# A helical minibinder against the strand surface of a *Brevundimonas* oxidoreductase

The surface that the binder covers is made mostly of β-strands, with loop residues at its margins, and it mixes nonpolar side chains with acidic ones. It belongs to an oxidoreductase from *Brevundimonas* sp., of which the sequence used here may be a single domain.

Target sequence: MDCYFCIVSLPAESVADLCVIDAADDADALRTVQQMALDWPVLASLSLYRGERPVAVLTGDLRRAA

Starting minibinder: SFRIRIKELKKELEEAKSSSNKIILEPIINAIEKLLKKIESLEAEIKNASSSQRRRLQRMIDNKEAAIEALIEMFDDIIAEDN

Modelled complex:
């Protein structure tokens, strides 16, 4: 398990929160972030990092993945 | 100890005058505090844990300590860019 960070940005606030995620790999961390997005009714973006390495930036309507 | 580091980081946050830097620095401190609370709970658990559970709990602690160190480094990097 590795530690990942997720920076939560809202439309009204550039950084609303920073969450710590325990995940096995990048794909697992990304699935966790998508699940977390359900807790935020309005999002501008979710930025996922492994340490200082950027992994992904998720924007738009993350709760309607497909 | 991490509590001493948190106190230092809060001082640095209050001394930071850039509003854009404060926006990211405060959530970093909050995340560190959440991790430290989880570590303290795990340390309490490990004192009463069986041998089979102790290794698992220690790995959880080690992972969270590494996350705190990474967050402190991120904080320090942001402060350095402000200067």

All structures and binding outcomes described here are computational predictions, and none comes from an assay. Each mutant is made from, and compared with, the best design so far, called the reference. Changes always refer to binder positions. The first reference is the starting design, which cannot be placed on the target with confidence.

## Binder helices 2 and 3

Against the target, K64H makes for a worse predicted binder. It replaces a flexible, positively charged side chain on helix 3 with a shorter, mostly neutral ring. Neither design has a reliable pose, so no contact explains the loss.

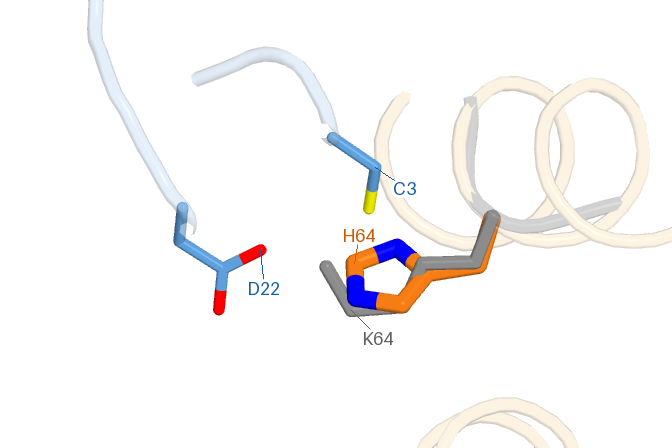
K64H is shown with target C3 and D22, the old binder laid onto the new pose, with the old side chain gray, the new one orange and target residues blue. In every panel, a dashed line is a polar contact in that particular model; some don't hold up in repeat predictions, and the text doesn't count them.

The P27D mutant looks like a step backward in the predictions. Removing a proline often helps a helix, but aspartate is itself a poor helix former and adds a negative charge to helix 2. The binding mode remains unresolved.

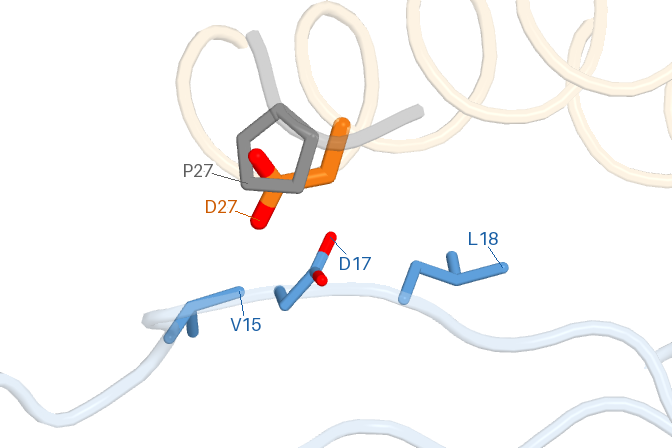
P27D is shown with target V15, D17 and L18.

If A31L is applied to helix 2, binding is expected to go down. Leucine offers more nonpolar surface than alanine but needs more room, and without a dependable pose the cause stays open.

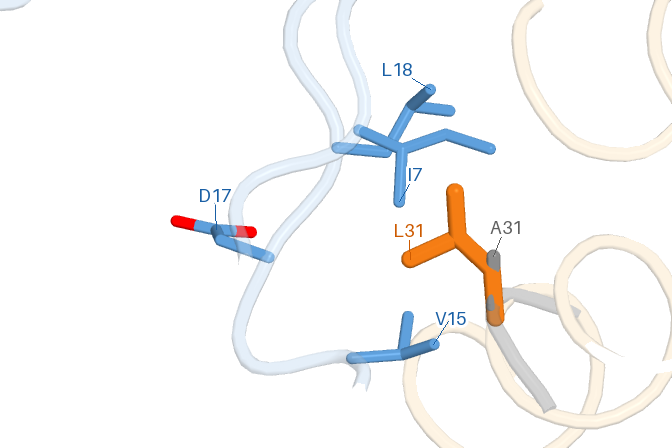
A31L appears with target I7, V15, D17 and L18, the old binder laid onto the new pose.

Modelled engagement of the target by the P27W/M74N mutant wanes. Helix 2 gains a bulky aromatic ring, while helix 3 trades a nonpolar side chain for a short amide. The placement is still uncertain, and either change could be responsible.

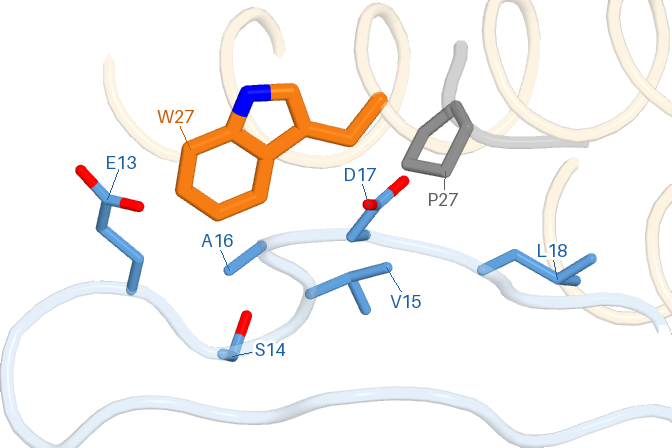
P27W is shown beside target residues E13 through L18.

Together, K64D and A67V make for a worse predicted binder. One reverses a charge on helix 3, and the other introduces a β-branched residue, which helices accommodate less readily than alanine. No trustworthy pose emerges, and their effects cannot be separated.

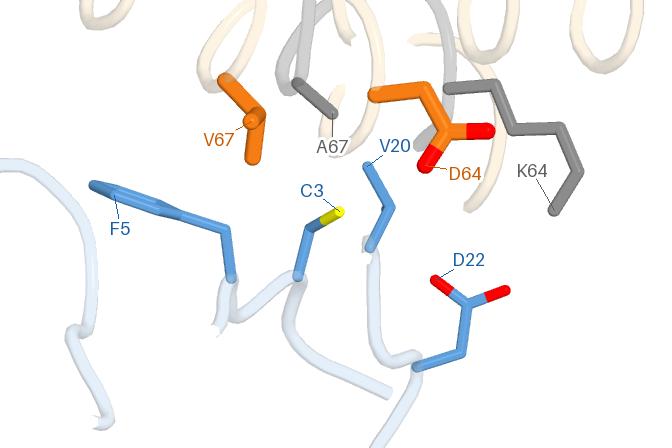
K64D and A67V appear with target C3, F5, V20 and D22.

The I23L/L71R mutant looks like a setback for computed binding. The helix 2 change is conservative, whereas the helix 3 change puts a charge in place of a hydrophobic group. Chemistry makes the latter more suspect, but there are no reliable contacts to confirm this.

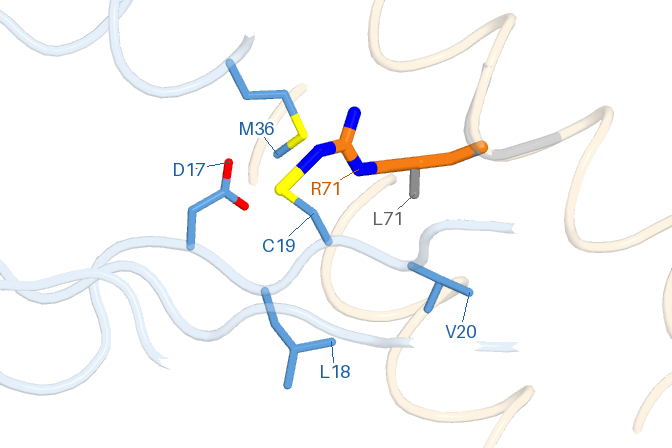
L71R appears with target D17, L18, C19, V20 and M36, the old binder laid onto the new pose.

If I24L and E73R are applied, predicted binding goes up, and this mutant becomes the reference. The binder now adopts a well-defined pose. On helix 2, its L24 rests against target I7 and A16, while on helix 3 its R73 lies along target E52 and forms a salt bridge with it. The original glutamate may have been repelled by that acidic loop residue, and leucine may fit the nonpolar patch better than isoleucine, but neither change is tested alone.

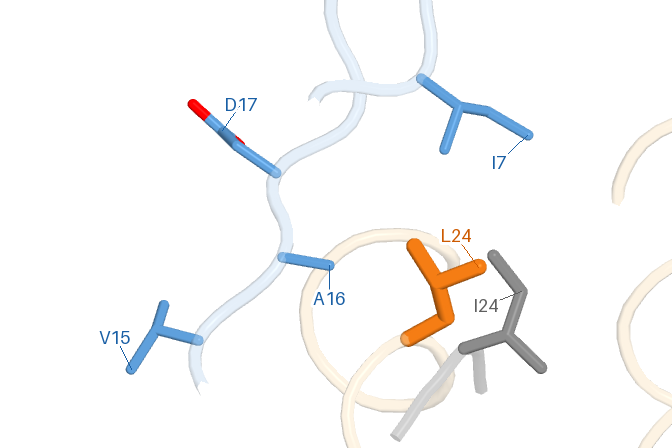
I24L is shown with target I7, V15, A16 and D17.

## The surface around target F5 and D17

Predicted engagement by the A70S/L71W mutant falls sharply. In the reference, binder A70 sits against target F5 and G51, and binder L71 against target F5 and L18. The mutant no longer has a reliable pose. A hydroxyl in nonpolar surroundings, an oversized indole, or both may disrupt the fit around the target's phenylalanine.

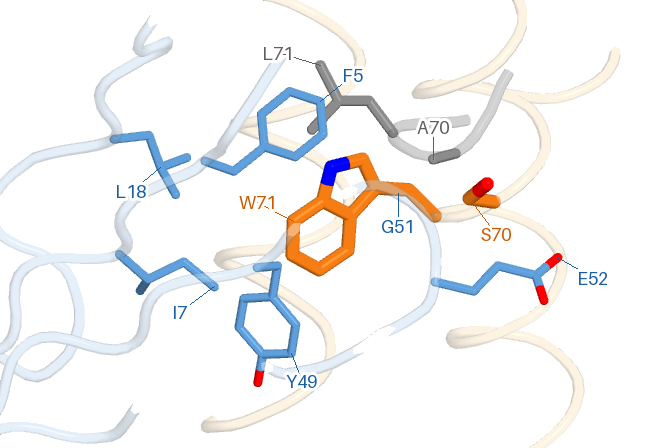
A70S and L71W appear with target F5, I7, L18, Y49, G51 and E52.

Against the target, P27L makes for a better predicted binder and is carried forward. Leucine contacts target D17, as proline does, while binder L24 loses touch with target I7, so the contacts do not explain the gain. A more regular helix 2 is a plausible cause. Removing proline may not suffice, however, since aspartate, and tryptophan paired with M74N, fare worse in the starting design.

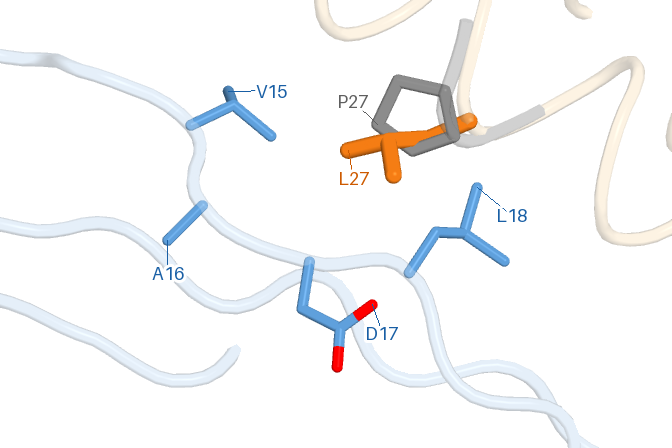
P27L is shown with target V15, A16, D17 and L18.

## Binder helix 1

The E12Q/E14K mutant looks like a wash in the predictions, and the reference stands. Neither position on helix 1 keeps a steady contact with the target before or after the changes, which probably explains why the shift toward positive charge matters so little.

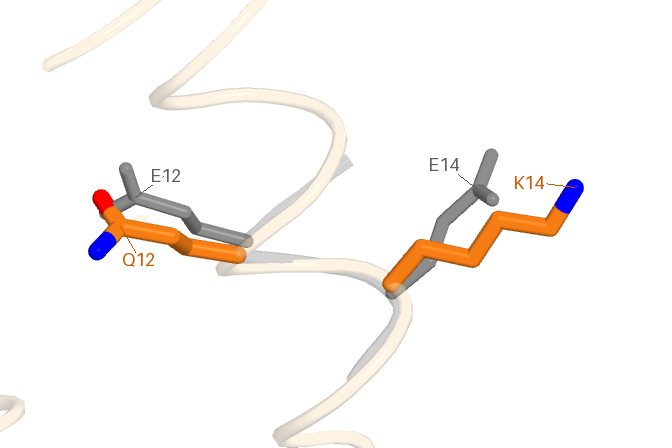
E12Q and E14K are shown, with no target residue close enough to be drawn.

## The target's loops and adjoining strands

If A70Y is applied, binding is expected to drop. The tyrosine keeps alanine's contacts with target F5 and G51 and also reaches target E52. Meanwhile, binder L71 loses its packing against target F5, and binder R73 its packing against target E52. The large ring appears to gain surface at its neighbours' expense.

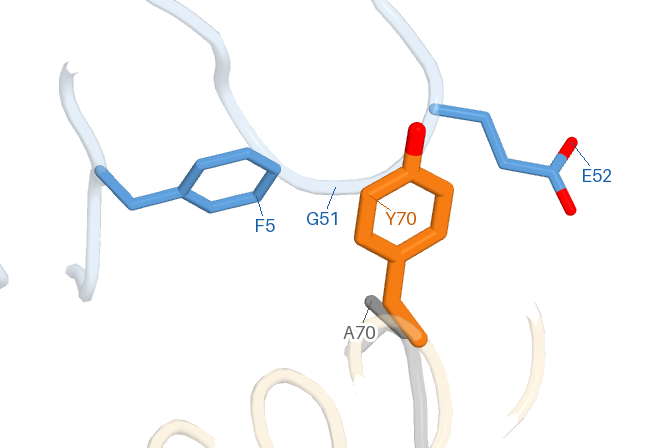
A70Y is shown with target F5, G51 and E52.

Modelled engagement by the I23K/K64H mutant weakens. Binder I23 only grazes target V15, and the lysine replacing it forms a salt bridge with target E13. On helix 3, however, the bridge from binder K64 to target D22 gives way to a histidine that merely brushes target C3 and D22. The new ion pair may not compensate for the old one.

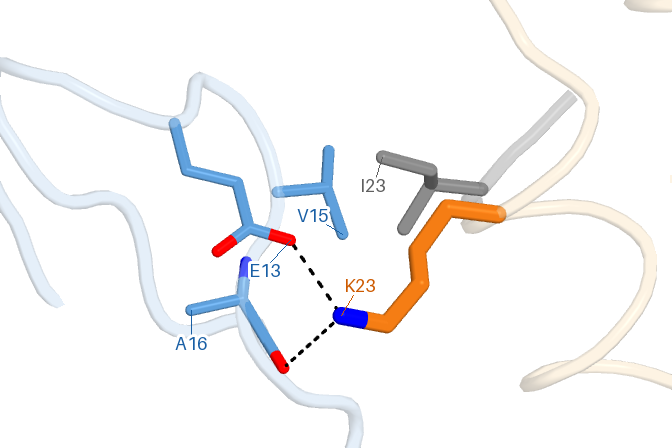
I23K is shown with target E13, V15 and A16.

N63S makes for a better predicted binder and joins the reference. Asparagine at this helix 3 position hydrogen-bonds to the backbone of target M1, at the end of the chain, whereas serine bonds to the backbone of target C3, within a strand. The shorter side chain may allow a closer approach, and a strand is probably a steadier partner than a terminus.

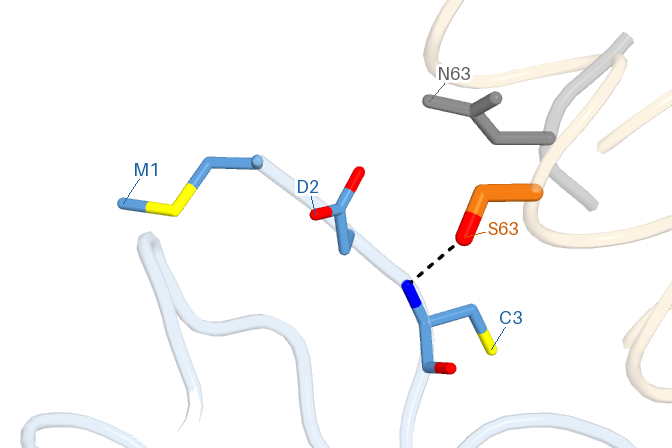
N63S is shown with target M1, D2 and C3.

The L71P mutant looks like a large step backward for computed binding. Leucine's packing against target F5 and L18 gives way to an uncertain pose. Proline has less nonpolar reach and lacks the backbone NH that a helix needs, so it likely damages both the contact and helix 3 itself.

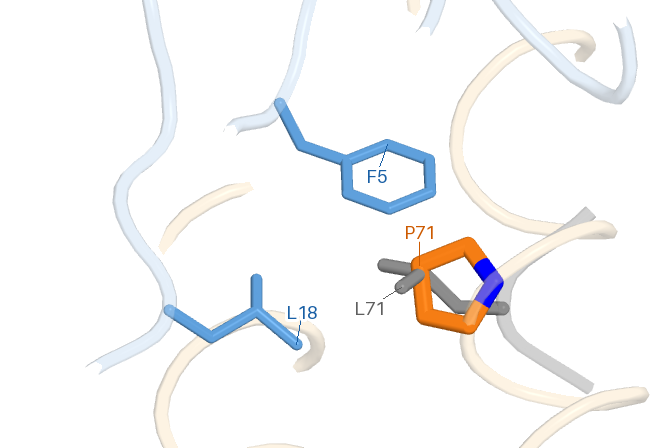
L71P is shown with target F5 and L18.

## The strands bearing target C3, V15 and V20

If L35F and S63R are applied, predicted binding goes down steeply. In the reference, binder L35 on helix 2 meets target V20, and binder S63 bonds to the backbone of target C3. With both side chains enlarged, the binder cannot be placed reliably. Crowding at either site could be the cause.

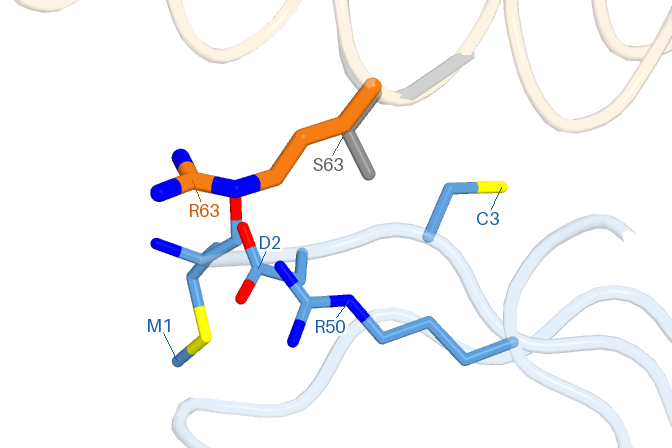
S63R appears with target M1, D2, C3 and R50, the mutant laid onto the earlier design's pose.

Computed engagement by the L24W/K64W mutant wanes greatly. At binder position 24, leucine touches target V15, and tryptophan extends this to I7 and L18. At position 64, tryptophan lies against target C3, V20 and D22, but cannot make lysine's salt bridge with D22. Binder A31 also gains contact with target L18. The broader contacts do not explain the loss, though the indoles may be too bulky to seat well together.

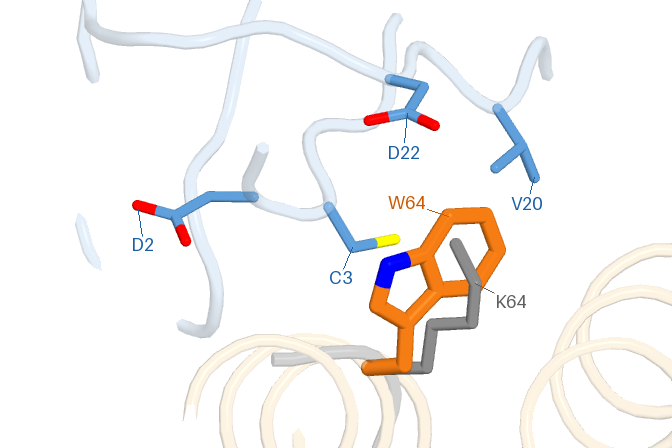
K64W is shown with target D2, C3, V20 and D22.

Against the target, S63Y with K64F makes for a far worse predicted binder. Tyrosine exchanges serine's hydrogen bond for bonds to the backbone of target Y4 and I21, and lies against target C3, I21 and D22. Phenylalanine meets target V20 and D22, giving up lysine's salt bridge and its contact with target C3.

The whole pose also shifts. Binder L27 gains target V15 and A16, and binder A67 gains target V20, but binder A70 leaves target G51 and E52, and binder M74 leaves target I7. The new contacts seem to come at the cost of those farther along helix 3.

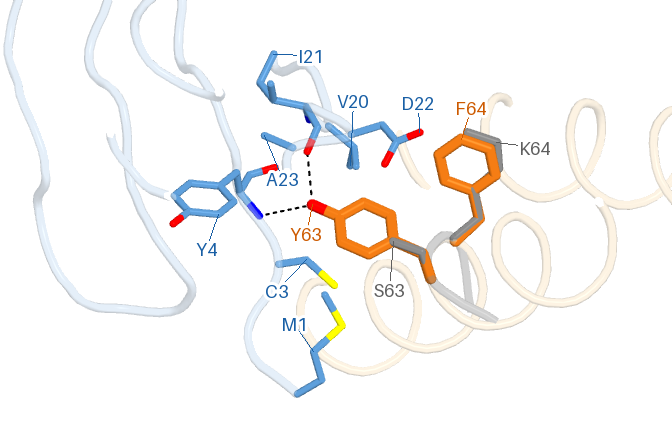
S63Y and K64F appear with target residues including C3, Y4, V20, I21 and D22, the old binder laid onto the new pose.

The L24F/K64H mutant looks like an improvement in the predictions and becomes the reference. Phenylalanine keeps leucine's contact with target V15 and adds target I7. Histidine stays against target C3 but lacks the salt bridge to target D22, and binder A67 moves from target C3 to F5. Since K64H fares worse both alone and with I23K, aromatic packing at position 24 is an appealing explanation. Those mutants have different backgrounds, however, so the credit remains with the pair.

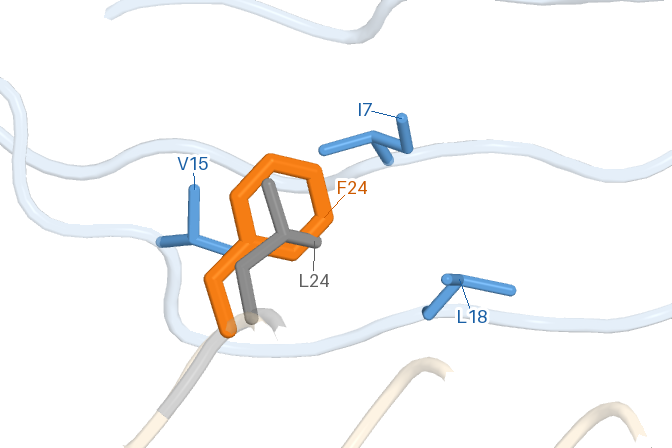
L24F is shown with target I7, V15 and L18.

If S63Y alone is applied, binding is expected to fall sharply. Serine fits against target D2 and C3 and bonds to the C3 backbone. Tyrosine instead lies against target M1 and D2 and hydrogen-bonds to D2, while binder A67 loses target F5. This single change supports the inference that position 63 has little room for a large side chain.

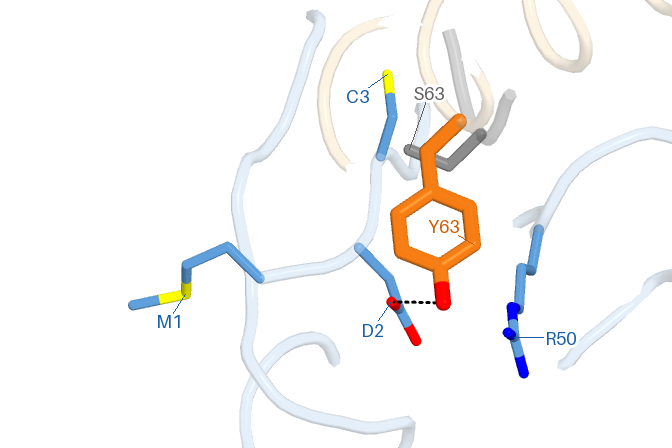
S63Y is shown with target M1, D2, C3 and R50.

## The assembled interface

The best design overall is the L24F/K64H mutant, which differs from the start by I24F, P27L, N63S, K64H and E73R. Its interface is modelled with confidence, and it is predicted to bind far better than the starting design.

Final sequence: SFRIRIKELKKELEEAKSSSNKIFLELIINAIEKLLKKIESLEAEIKNASSSQRRRLQRMIDSHEAAIEALIRMFDDIIAEDN

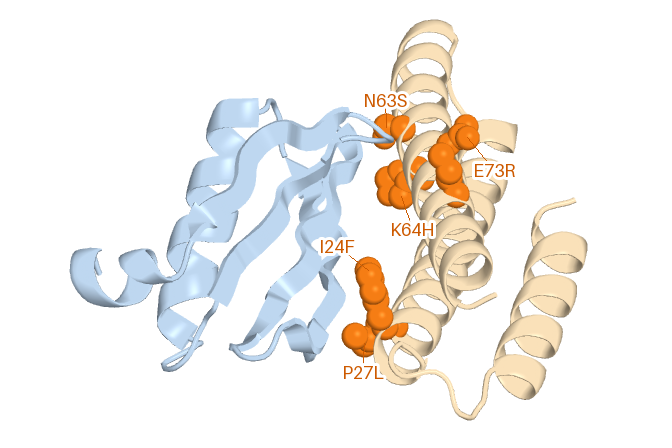
The final complex is shown with the target pale blue, the binder pale orange and the side chains that differ from the start as orange spheres.

The predictions favor a closely fitted nonpolar face on helix 3, with binder A67, A70, L71 and M74 gathered around target F5. Position 70 does best small, next to target G51 and E52. Leucine at 71 also reaches target L18, and methionine at 74 reaches target I7 and Y49. Helix 2 extends this face, with phenylalanine at 24 over target I7 and V15, leucine at 27 against target D17, and leucine at 35 against target V20.

The favored polar contacts flank the nonpolar face of helix 3. A small hydrogen-bonding serine at binder position 63 meets the backbone of target C3, and arginine at 73 pairs with target E52. Position 64 is less clear, since lysine can bridge to target D22 but histidine is accepted alongside binder F24. The support for binder F24, H64 and R73 comes only from paired changes.

The predictions disfavor bulk at binder positions 63 and 70, proline at 27 or 71, and aspartate at 27. Combinations that put arginine or tryptophan at 71, or a large aromatic at 64, also fare poorly. On this surface, added contacts appear to be a poor trade when they disturb the packing around target F5 or the hydrogen bond to target C3.